# Fitting an Antibody to a Charged and Greasy Patch on a Bacterial Protein

The target is a bacterial protein related to DapH, DapD and GlmU, and the sequence used may be only one of its domains. The binder is an antibody Fv, a heavy-chain and a light-chain variable domain. Structures and binding changes alike were computed by a model that scores predicted interfaces; nothing was measured.

Target sequence: MGTSERRAGNGTAKSITIGNGCWIGAKSIILGGVSVGPGSVVAAGSIVTRDVPANVLVAGVPAKIKKSLS

Starting design: VH: EVHLLESGGNLVQPGGSLRLSCAASGFTFNDYLMSWVRQAPGKGLEWVSGVRQLTDKTDYADAVKGRFTITRDNSKNTLYLQMNSLRAEDTAIYYCAKLSLNIRSPDNVSWGQGTLVTVSS VL: DIQMTQSPSSLSASVGDRVTITCQASQDIDDDLAWYQQKPGKAPELRIYDATNLLTGVPSRFSGSGSGTDFTFTISSLQPEDIATYYCQQYNSYTFTFGPGTKVDIK

This is the structural model for those sequences.
């Protein structure tokens, strides 16, 4: 059988884009294809399923915007 | 302060093409999702297309898929909408908008003044 | 795409009346819903965000409620300056869709 890496394939892996000055909390998960805007904070243990705007705090499963940091 | 200025609206015949431009200033252009929203005379607001922050991935309303192409040029801080195969129902004021998945601040929602596109024989 | 509907399409009410507008999403959008007010000849203005939160400076007679798929916008005591068309808009997805609008008039 093929390895799990080969079955996931390069065609299913999508890059994650993290802006400058972000803080990504421990054990958080950011799905492929998601971008995190600059200056944003992803709280520990969050699952980020969609783009995070600049200068916000997100938390939860799935992560929701909790406040503006700007 | 955020400023969005649309241009390129014109009278065109059905089946024609037109390119709209939106000059943006007052924010780091690539960091934000940018959209086109239209409003036909006497009608409601209709989101048309968006280009995502940082990655330039695009999304389209069903009504314009295959006919319209949104692009951004980060070096010129300019948003574009290429409109092909225009139809009478595309007649509207087209707004450039800075829309966000977060609207917790007035600065995360900004609208231009709009540019009128008329599709008529 | 997430489809948004509004009801009613238009209404007339007297000054001082309570006005209620509803908005429905075709799928769960959590609380990712905004309400805009658009007066004739003017750009839309944000009034409510995250379904229930008034934008700073918006009169307290405006309120919003709901989550998931069913949302309500209320004007507790209609004033002459509230004549406008009101739109809901979802931002749960990258295809930010608007409701068709509700026109509010004074009778």
């Amino acid at each position: 059988m093929g390895t799990s890496e080969r079955r996931a394939g390069n065609g299913t892996a999508k890059s994650i884009t993290i802006g400058n000055g972000c803080w990504i909390g421990a054990k958080s998960i950011i799905l492929g294809g998601v971008s995190v805007g600059p200056g944003s904070v992803v709280a520990a243990g969050s699952i980020v399923t969609r783009d995070v705007p600049a200068n916000v705090l997100v938390a939860g499963v799935p992560a929701k915007i909790k406040k503006s940091l700007s | 302060e955020v400023h969005l200025l649309e241009s390129g609206g014109n009278l065109v015949q059905p089946g024609g093409s037109l390119r709209l431009s939106c000059a943006a200033s007052g924010f780091t252009f690539n960091d934000y999702l940018m959209s086109w929203v239209r409003q036909a005379p006497g009608k409601g607001l209709e989101w048309v297309s968006g280009v995502r922050q940082l990655t330039d991935k695009t999304d389209y309303a069903d009504a314009v898929k295959g006919r319209f192409t949104i692009t951004r040029d980060n070096s010129k801080n300019t948003l574009y909408l290429q409109m092909n195969s225009l139809r009478a129902e595309d007649t509207a004021i087209y707004y450039c908008a800075k829309l966000s998945l977060n609207i917790r601040s007035p600065d995360n929602v900004s609208w231009g003044q709009g540019t009128l596109v008329t599709v008529s024989s | 795409d997430i489809q948004m509907t509004q009801s009613p399409s238009s209404l007339s009410a007297s000054v001082g009346d309570r006005v209620t507008i509803t908005c429905q999403a075709s799928q769960d959008i959590d609380d990712d819903l905004a309400w805009y007010q658009q007066k004739p000849g003017k750009a839309p203005e944000l009034r409510i965000y995250d379904a229930t939160n008034l934008l700073t400076g918006v009169p307290s007679r405006f309120s919003g409620s709901g989550s998931g798929t069913d949302f309500t916008f209320t004007i507790s005591s209609l004033q002459p300056e509230d004549i406008a068309t009101y739109y809901c808009q979802q931002y749960n997805s990258y295809t930010f869709t608007f409701g068709p609008g509700t026109k509010v008039d004074i009778k």

Residues are numbered sequentially along each chain, not by an antibody scheme.

The site mixes strands and loops. The target's Arg50, Lys64, Lys66 and Lys67 make it largely basic, with Asp51 as an acidic exception. Val52, Pro53, Ala54 and Ile65 form a nonpolar stretch, and Pro38 lies near Thr17 and Ser35. In the starting design, light-chain Asp30, Asp31 and Asp32 formed salt bridges with Lys64, while the heavy-chain CDR-H3 lay against Pro53 and Ile65.

Each mutation below was made in the parent, the best design so far.

## 1. Heavy-chain asparagine 102 to leucine

In comparison to the parent, the design carrying heavy-chain asparagine 102 to leucine showed a large predicted gain in affinity, and became the new parent. Asn102, in CDR-H3, had touched the target's Pro53 and Ile65. Leu102 kept both and added Arg50 and Val52. A nonpolar side chain probably suits this greasy stretch better than a polar amide. The gain came despite the loss of a light-chain Asp30 salt bridge with Lys64.

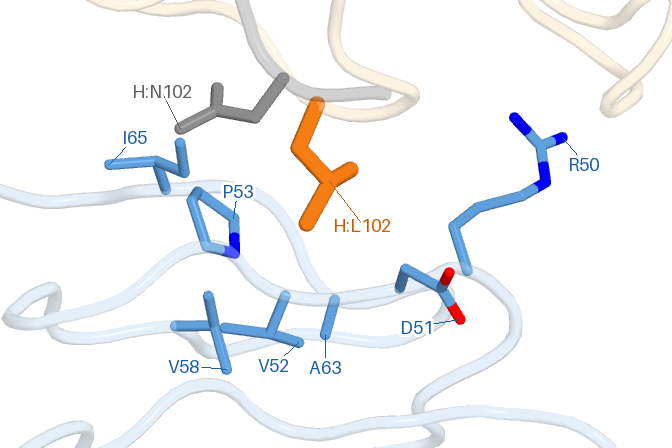
Heavy-chain asparagine 102 to leucine beside the target's Val52, Pro53 and Ile65, with the old side chain in gray, the new one in orange and target residues in blue. Only one of the repeated predictions is pictured each time, with dashes for its possible hydrogen bonds; the description keeps to bonds found in a majority of the models.

## 2. Heavy-chain leucine 101 to arginine, with leucine 102 to phenylalanine

Against the parent, this pair of CDR-H3 mutations was predicted to lose heavily on binding, so the parent stayed. Leu101 had rested on the target's Arg50 and Asp51, and Leu102 on Arg50, Val52, Pro53 and Ile65. The model could not place either replacement reliably. An arginine close to the target's own Arg50 may be repelled, but the pair was tested together, so the blame cannot be divided.

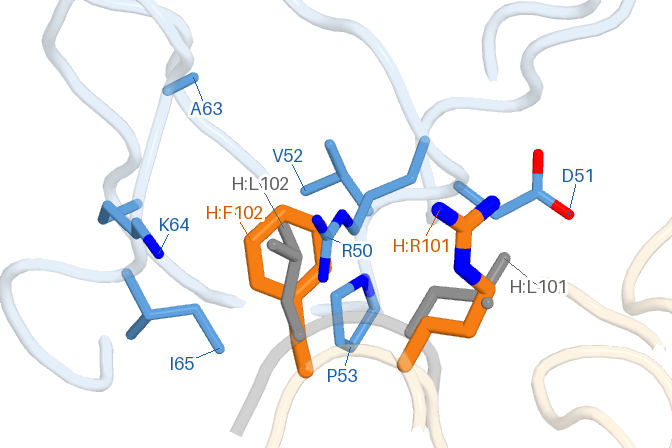
Heavy-chain leucine 101 to arginine and leucine 102 to phenylalanine, near the target's Arg50, Asp51, Pro53 and Ile65.

## 3. Light-chain tyrosine 94 to arginine

With light-chain tyrosine 94 changed to arginine, the design was predicted to bind the target far less readily, and the parent was kept. In CDR-L3, Tyr94 had hydrogen-bonded to the target's Asp51 and to the backbone of Gly33, and lay against Asp51. Arg94 kept only a slight contact with Asp51, although heavy-chain Arg52 gained a salt bridge there and a hydrogen bond to the Gly33 backbone. Opposite charge alone apparently did not make up for tyrosine's lost contacts.

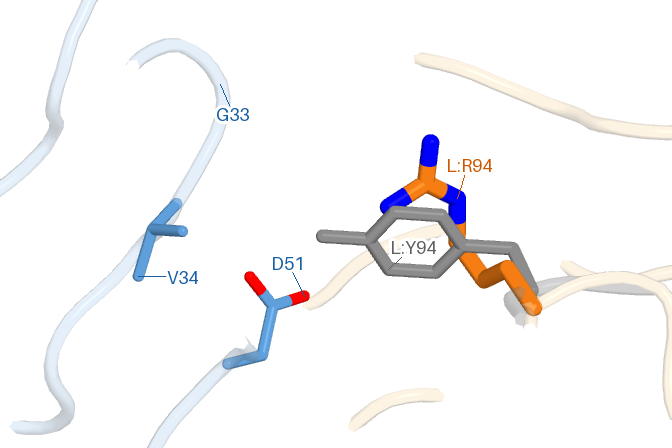
Light-chain tyrosine 94 to arginine, with the target's Gly33, Val34 and Asp51.

## 4. Heavy-chain leucine 54 to threonine, with light-chain tyrosine 94 to isoleucine

Introducing these two mutations into the parent decreased its predicted affinity by a large margin, and they were not carried forward. Leu54, in CDR-H2, had nestled against the target's Thr17 and Pro38; Tyr94 had its bonds to Gly33 and Asp51. Neither new side chain could be positioned with confidence. Threonine is smaller and more polar than leucine, and isoleucine's side chain cannot hydrogen-bond, so both changes plausibly hurt, in unknown shares.

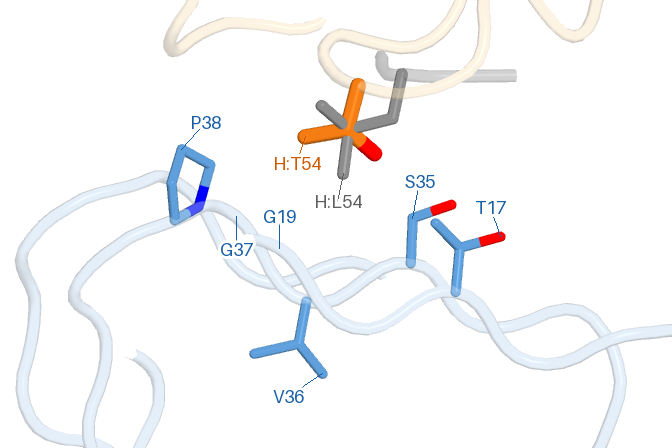
Heavy-chain leucine 54 to threonine, near the target's Thr17, Ser35 and Pro38.

## 5. Heavy-chain leucine 102 to tyrosine, with arginine 104 to proline

The effect of this CDR-H3 pair was predicted to be strongly unfavorable for binding, leaving the parent in place. Tyr102 still met the target's Pro53 and Ile65 but no longer Arg50 or Val52. Arg104 had lain along Ile65 and Lys66 and hydrogen-bonded to the Lys66 backbone; Pro104 held no lasting contact. Proline's short, nonpolar side chain cannot replace that bond, though the share owed to each mutation remains unknown.

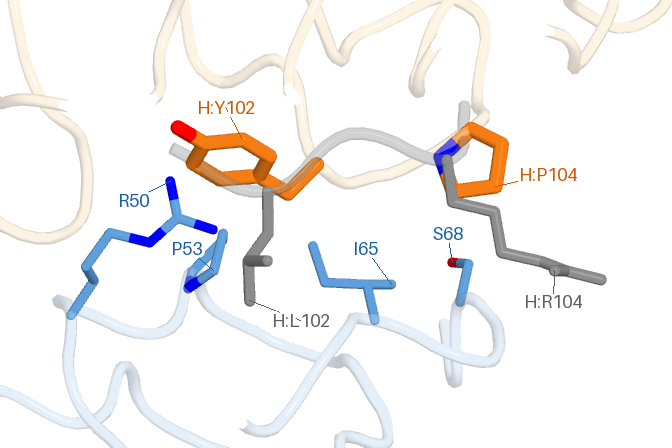
Heavy-chain leucine 102 to tyrosine and arginine 104 to proline, by the target's Arg50, Pro53 and Ile65.

## 6. Heavy-chain tyrosine 32 to histidine

In comparison to the parent, the design with heavy-chain tyrosine 32 changed to histidine showed a large predicted loss of affinity, and the parent stood. Tyr32, in CDR-H1, had lain against the target's Pro53, whereas His32 found no stable partner. Histidine's ring is smaller and more polar, which probably suits a proline surface less well. A light-chain Tyr91 backbone hydrogen bond to Arg50 also disappeared.

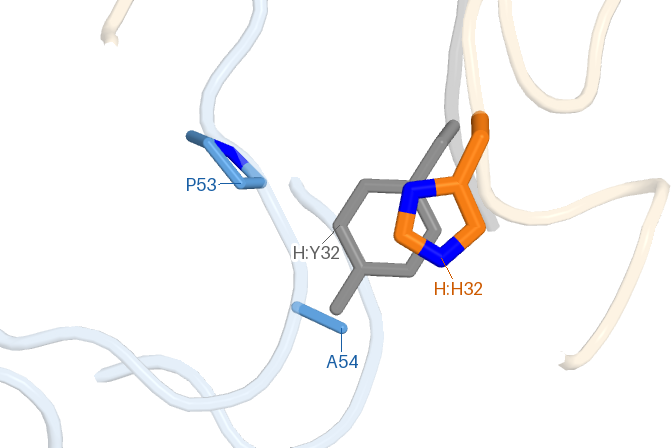
Heavy-chain tyrosine 32 to histidine, with the target's Pro53 and Ala54.

## 7. Heavy-chain tyrosine 32 to lysine

Against the parent, heavy-chain tyrosine 32 to lysine was also predicted to lose heavily on binding, so it was set aside. The tyrosine's contact with the target's Pro53 was the one at stake, and the model gave Lys32 no dependable position. Lysine brings a charge and no ring, a likely poor match for nonpolar proline.

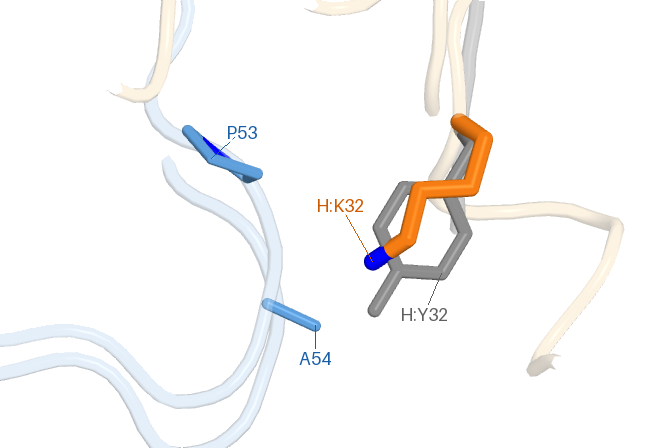
Heavy-chain tyrosine 32 to lysine, with the target's Pro53 and Ala54.

## 8. Heavy-chain leucine 101 to glutamine

With heavy-chain leucine 101 changed to glutamine, the design was predicted to bind the target more readily, by a clear margin, and it became the new parent. Leu101 had touched the target's Arg50 and Asp51. Gln101 still lay against Arg50, and its side chain hydrogen-bonded to the Asp51 backbone. That added bond, which leucine cannot make, is a likely reason for the gain, even though light-chain Tyr91 lost its backbone bond to Arg50.

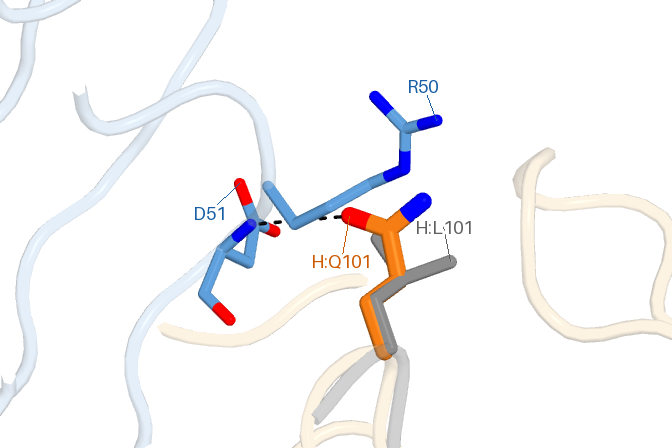
Heavy-chain leucine 101 to glutamine, beside the target's Arg50 and Asp51.

## 9. Heavy-chain tyrosine 32 to phenylalanine

Introducing heavy-chain tyrosine 32 to phenylalanine left the predicted affinity about unchanged, and the parent was retained. Both side chains lay against the target's Pro53 and Ala54. Phenylalanine is tyrosine without the hydroxyl, so the large ring, rather than that polar group, seems to matter here.

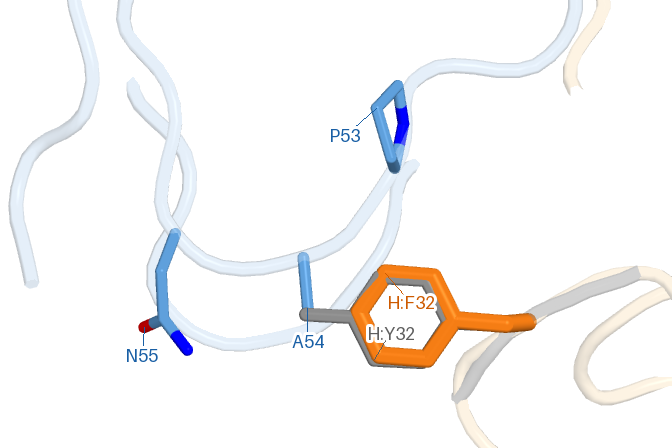
Heavy-chain tyrosine 32 to phenylalanine, near the target's Pro53, Ala54 and Asn55.

## 10. Heavy-chain glutamine 101 to histidine

The effect of heavy-chain glutamine 101 to histidine was predicted to be clearly unfavorable for binding, so Gln101 stayed in the parent. His101 still rested on the target's Arg50 but no longer hydrogen-bonded to the Asp51 backbone. Losing that bond probably accounts for at least part of the drop.

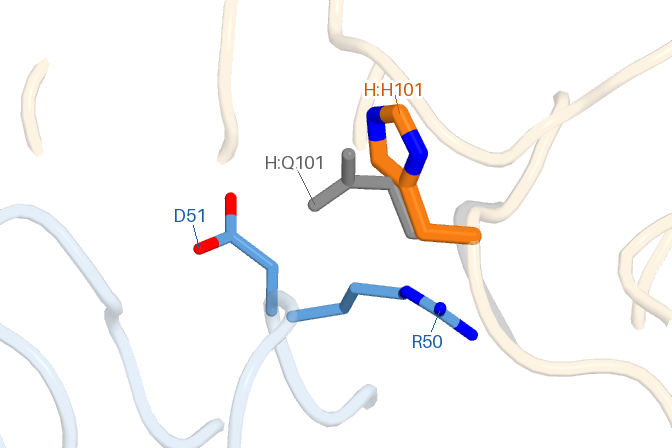
Heavy-chain glutamine 101 to histidine, with the target's Arg50 and Asp51.

## 11. Light-chain aspartate 30 to isoleucine, with aspartate 50 to phenylalanine

In comparison to the parent, the design carrying both light-chain mutations showed a large predicted loss of affinity, and neither was kept. Asp30, in CDR-L1, had formed a salt bridge with the target's Arg50, and Asp50, in CDR-L2, one with Lys64. Neither replacement had a trustworthy position. Two negative charges facing a basic surface were exchanged for nonpolar groups, a plausible cause, but the cost of each is unknown.

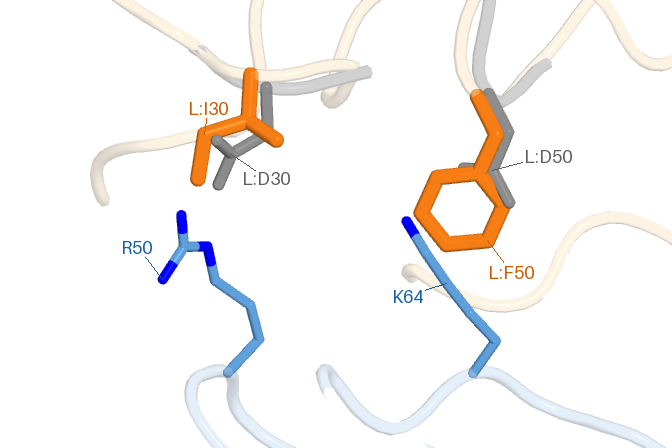
Light-chain aspartate 30 to isoleucine and aspartate 50 to phenylalanine, by the target's Arg50 and Lys64.

## 12. Heavy-chain arginine 104 to isoleucine, with light-chain tyrosine 94 to arginine

Against the parent, this pair was predicted to lose heavily on binding, and the parent remained. Ile104 still lay against the target's Ile65 and Lys66, but the hydrogen bond to the Lys66 backbone was gone, since isoleucine's side chain cannot form one. Arg94 made a salt bridge with Asp51 while losing the tyrosine's bond to the Gly33 backbone. Which change cost more cannot be told.

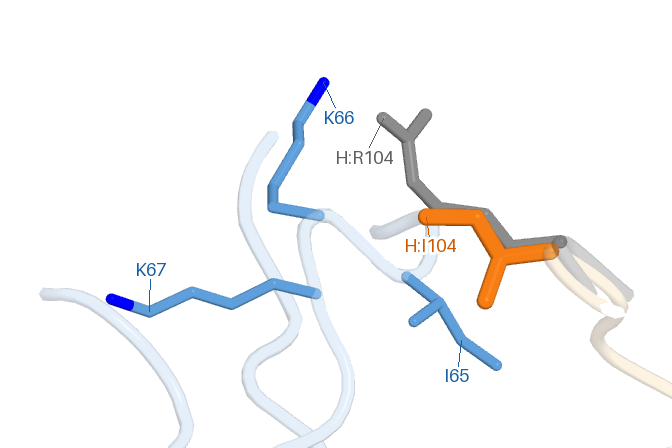
Heavy-chain arginine 104 to isoleucine, with the target's Ile65, Lys66 and Lys67.

## 13. Light-chain aspartate 32 to glutamate

With light-chain aspartate 32 changed to glutamate, the design was predicted to bind the target about as before, and the parent was unchanged. Asp32, in CDR-L1, had bridged both Arg50 and Lys64 of the target; Glu32 kept the salt bridge with Arg50 only. The negative charge was preserved, which may be why little changed.

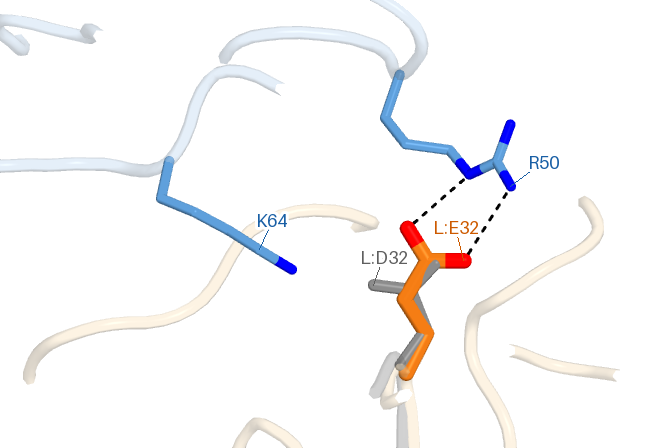
Light-chain aspartate 32 to glutamate, beside the target's Arg50 and Lys64.

## 14. Light-chain aspartate 32 to proline, with tyrosine 94 to arginine

Introducing this light-chain pair clearly increased the predicted affinity, and the design became the new parent. Pro32 lost the salt bridges with the target's Arg50 and Lys64, keeping only contact with Arg50. Arg94 formed a salt bridge with Asp51 and hydrogen-bonded to the Gly33 backbone, a fuller set of contacts than arginine had made here before. That pairing of opposite charges may help, but the gain belongs to the two mutations together.

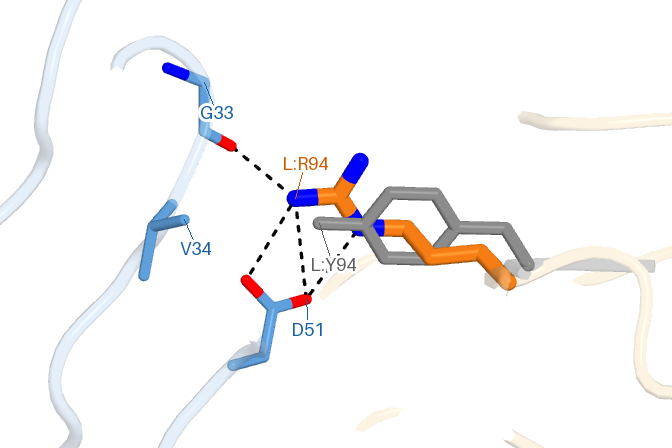
Light-chain tyrosine 94 to arginine, with the target's Gly33, Val34 and Asp51.

## 15. Heavy-chain glutamine 101 to arginine

The effect of heavy-chain glutamine 101 to arginine was predicted to be strongly unfavorable for binding, so the parent kept its glutamine. Gln101 had bonded to the target's Arg50 through its backbone and to the Asp51 backbone through its side chain. Arg101 could not be placed convincingly. Like charges, with Arg50 so close, are a likely problem.

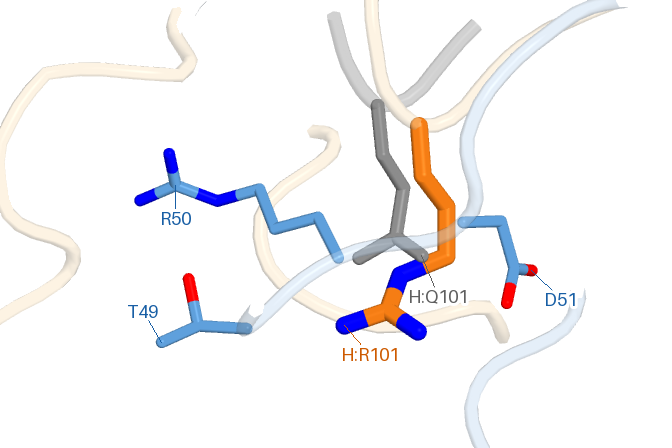
Heavy-chain glutamine 101 to arginine, near the target's Thr49, Arg50 and Asp51.

## 16. Heavy-chain isoleucine 103 to tyrosine

In comparison to the parent, the design with heavy-chain isoleucine 103 changed to tyrosine showed a large predicted loss of affinity, and the parent held. Ile103, in CDR-H3, had made only marginal contact with the target's Ile65, and Tyr103 had no reliable position. So small a lost contact does not explain so large a drop; tyrosine's bulk may be poorly tolerated.

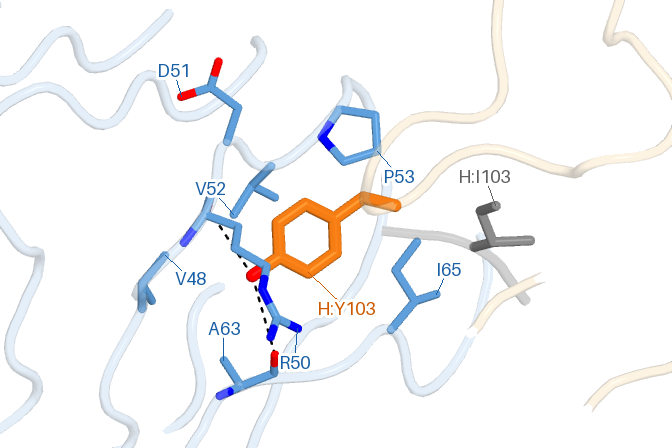
Heavy-chain isoleucine 103 to tyrosine, in the region of the target's Arg50, Val52, Pro53 and Ile65.

## 17. Light-chain aspartate 30 to glutamate

Against the parent, light-chain aspartate 30 to glutamate was predicted to roughly tie on binding, and it was not adopted. Asp30 now only grazed the target's Pro62, while the longer Glu30 reached a salt bridge with Arg50. The contacts do not show why this extra bridge brought no gain.

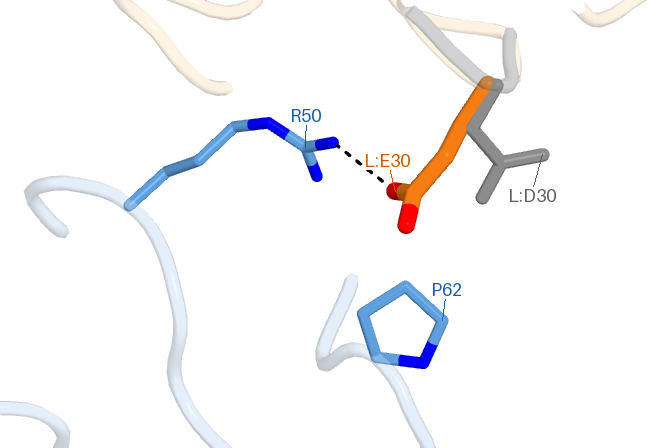
Light-chain aspartate 30 to glutamate, with the target's Arg50 and Pro62.

## 18. Light-chain asparagine 92 to aspartate

With light-chain asparagine 92 changed to aspartate, the design was predicted to bind the target about as before, so the parent stood. Asn92, in CDR-L3, had made faint contact with the target's Arg50; Asp92 formed a salt bridge with it. Meanwhile heavy-chain Gln101 lost its backbone hydrogen bond to the same arginine, which may have offset the benefit.

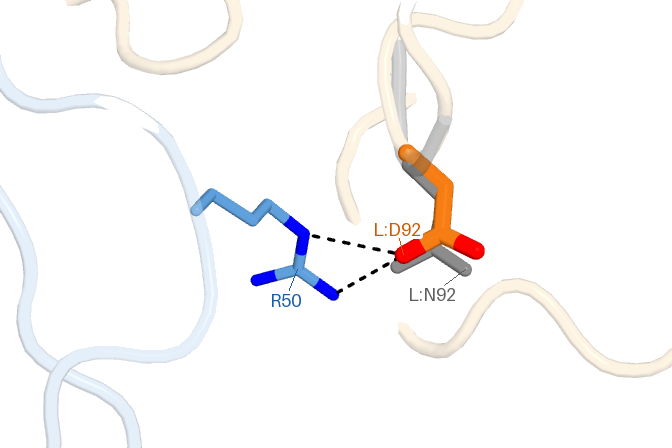
Light-chain asparagine 92 to aspartate, beside the target's Arg50.

## The best design

The overall best was the parent from the aspartate 32 to proline and tyrosine 94 to arginine pair, which also carried heavy-chain Leu102 and Gln101. It was predicted to bind far better than the starting design.

Final design: VH: EVHLLESGGNLVQPGGSLRLSCAASGFTFNDYLMSWVRQAPGKGLEWVSGVRQLTDKTDYADAVKGRFTITRDNSKNTLYLQMNSLRAEDTAIYYCAKLSQLIRSPDNVSWGQGTLVTVSS VL: DIQMTQSPSSLSASVGDRVTITCQASQDIDDPLAWYQQKPGKAPELRIYDATNLLTGVPSRFSGSGSGTDFTFTISSLQPEDIATYYCQQYNSRTFTFGPGTKVDIK

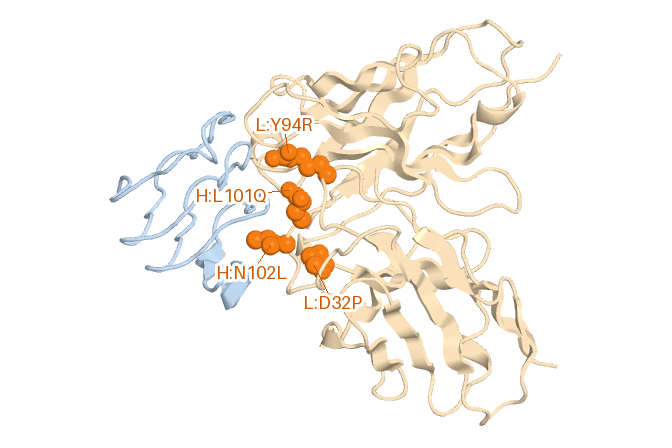
The whole final complex, with the target in pale blue, the binder in pale orange and side chains that differ from the start as orange spheres.

## What this target wants from a binder

The predictions favor a nonpolar side chain at heavy-chain 102, against the target's Val52, Pro53 and Ile65. Leucine clearly beat asparagine; phenylalanine and tyrosine appeared only in losing pairs, so their own effects are unsettled. At heavy-chain 32, they favor a large, mostly nonpolar ring over Pro53 and Ala54: tyrosine and phenylalanine tied, while histidine and lysine lost heavily.

Heavy-chain 101 calls for a neutral, polar side chain that can bond to the Asp51 backbone while lying against Arg50. Glutamine did better than leucine, histidine or arginine, and arginine is best avoided there. Heavy-chain Ile103 is best left alone, at least in place of tyrosine. Leu54 and Arg104 make useful-looking contacts, but were changed only alongside other mutations.

On the light chain, acidic residues suit the basic Arg50 and Lys64. Glutamate served as well as aspartate at 30 and 32, yet an added salt bridge with Arg50 did not by itself improve the prediction. Removing the acids at 30 and 50 together was costly. Position 32 can give up its charge when proline arrives with Arg94. That arginine faces Asp51, but it lost heavily alone in an earlier parent and again beside Ile104, so its value seems to depend on its surroundings.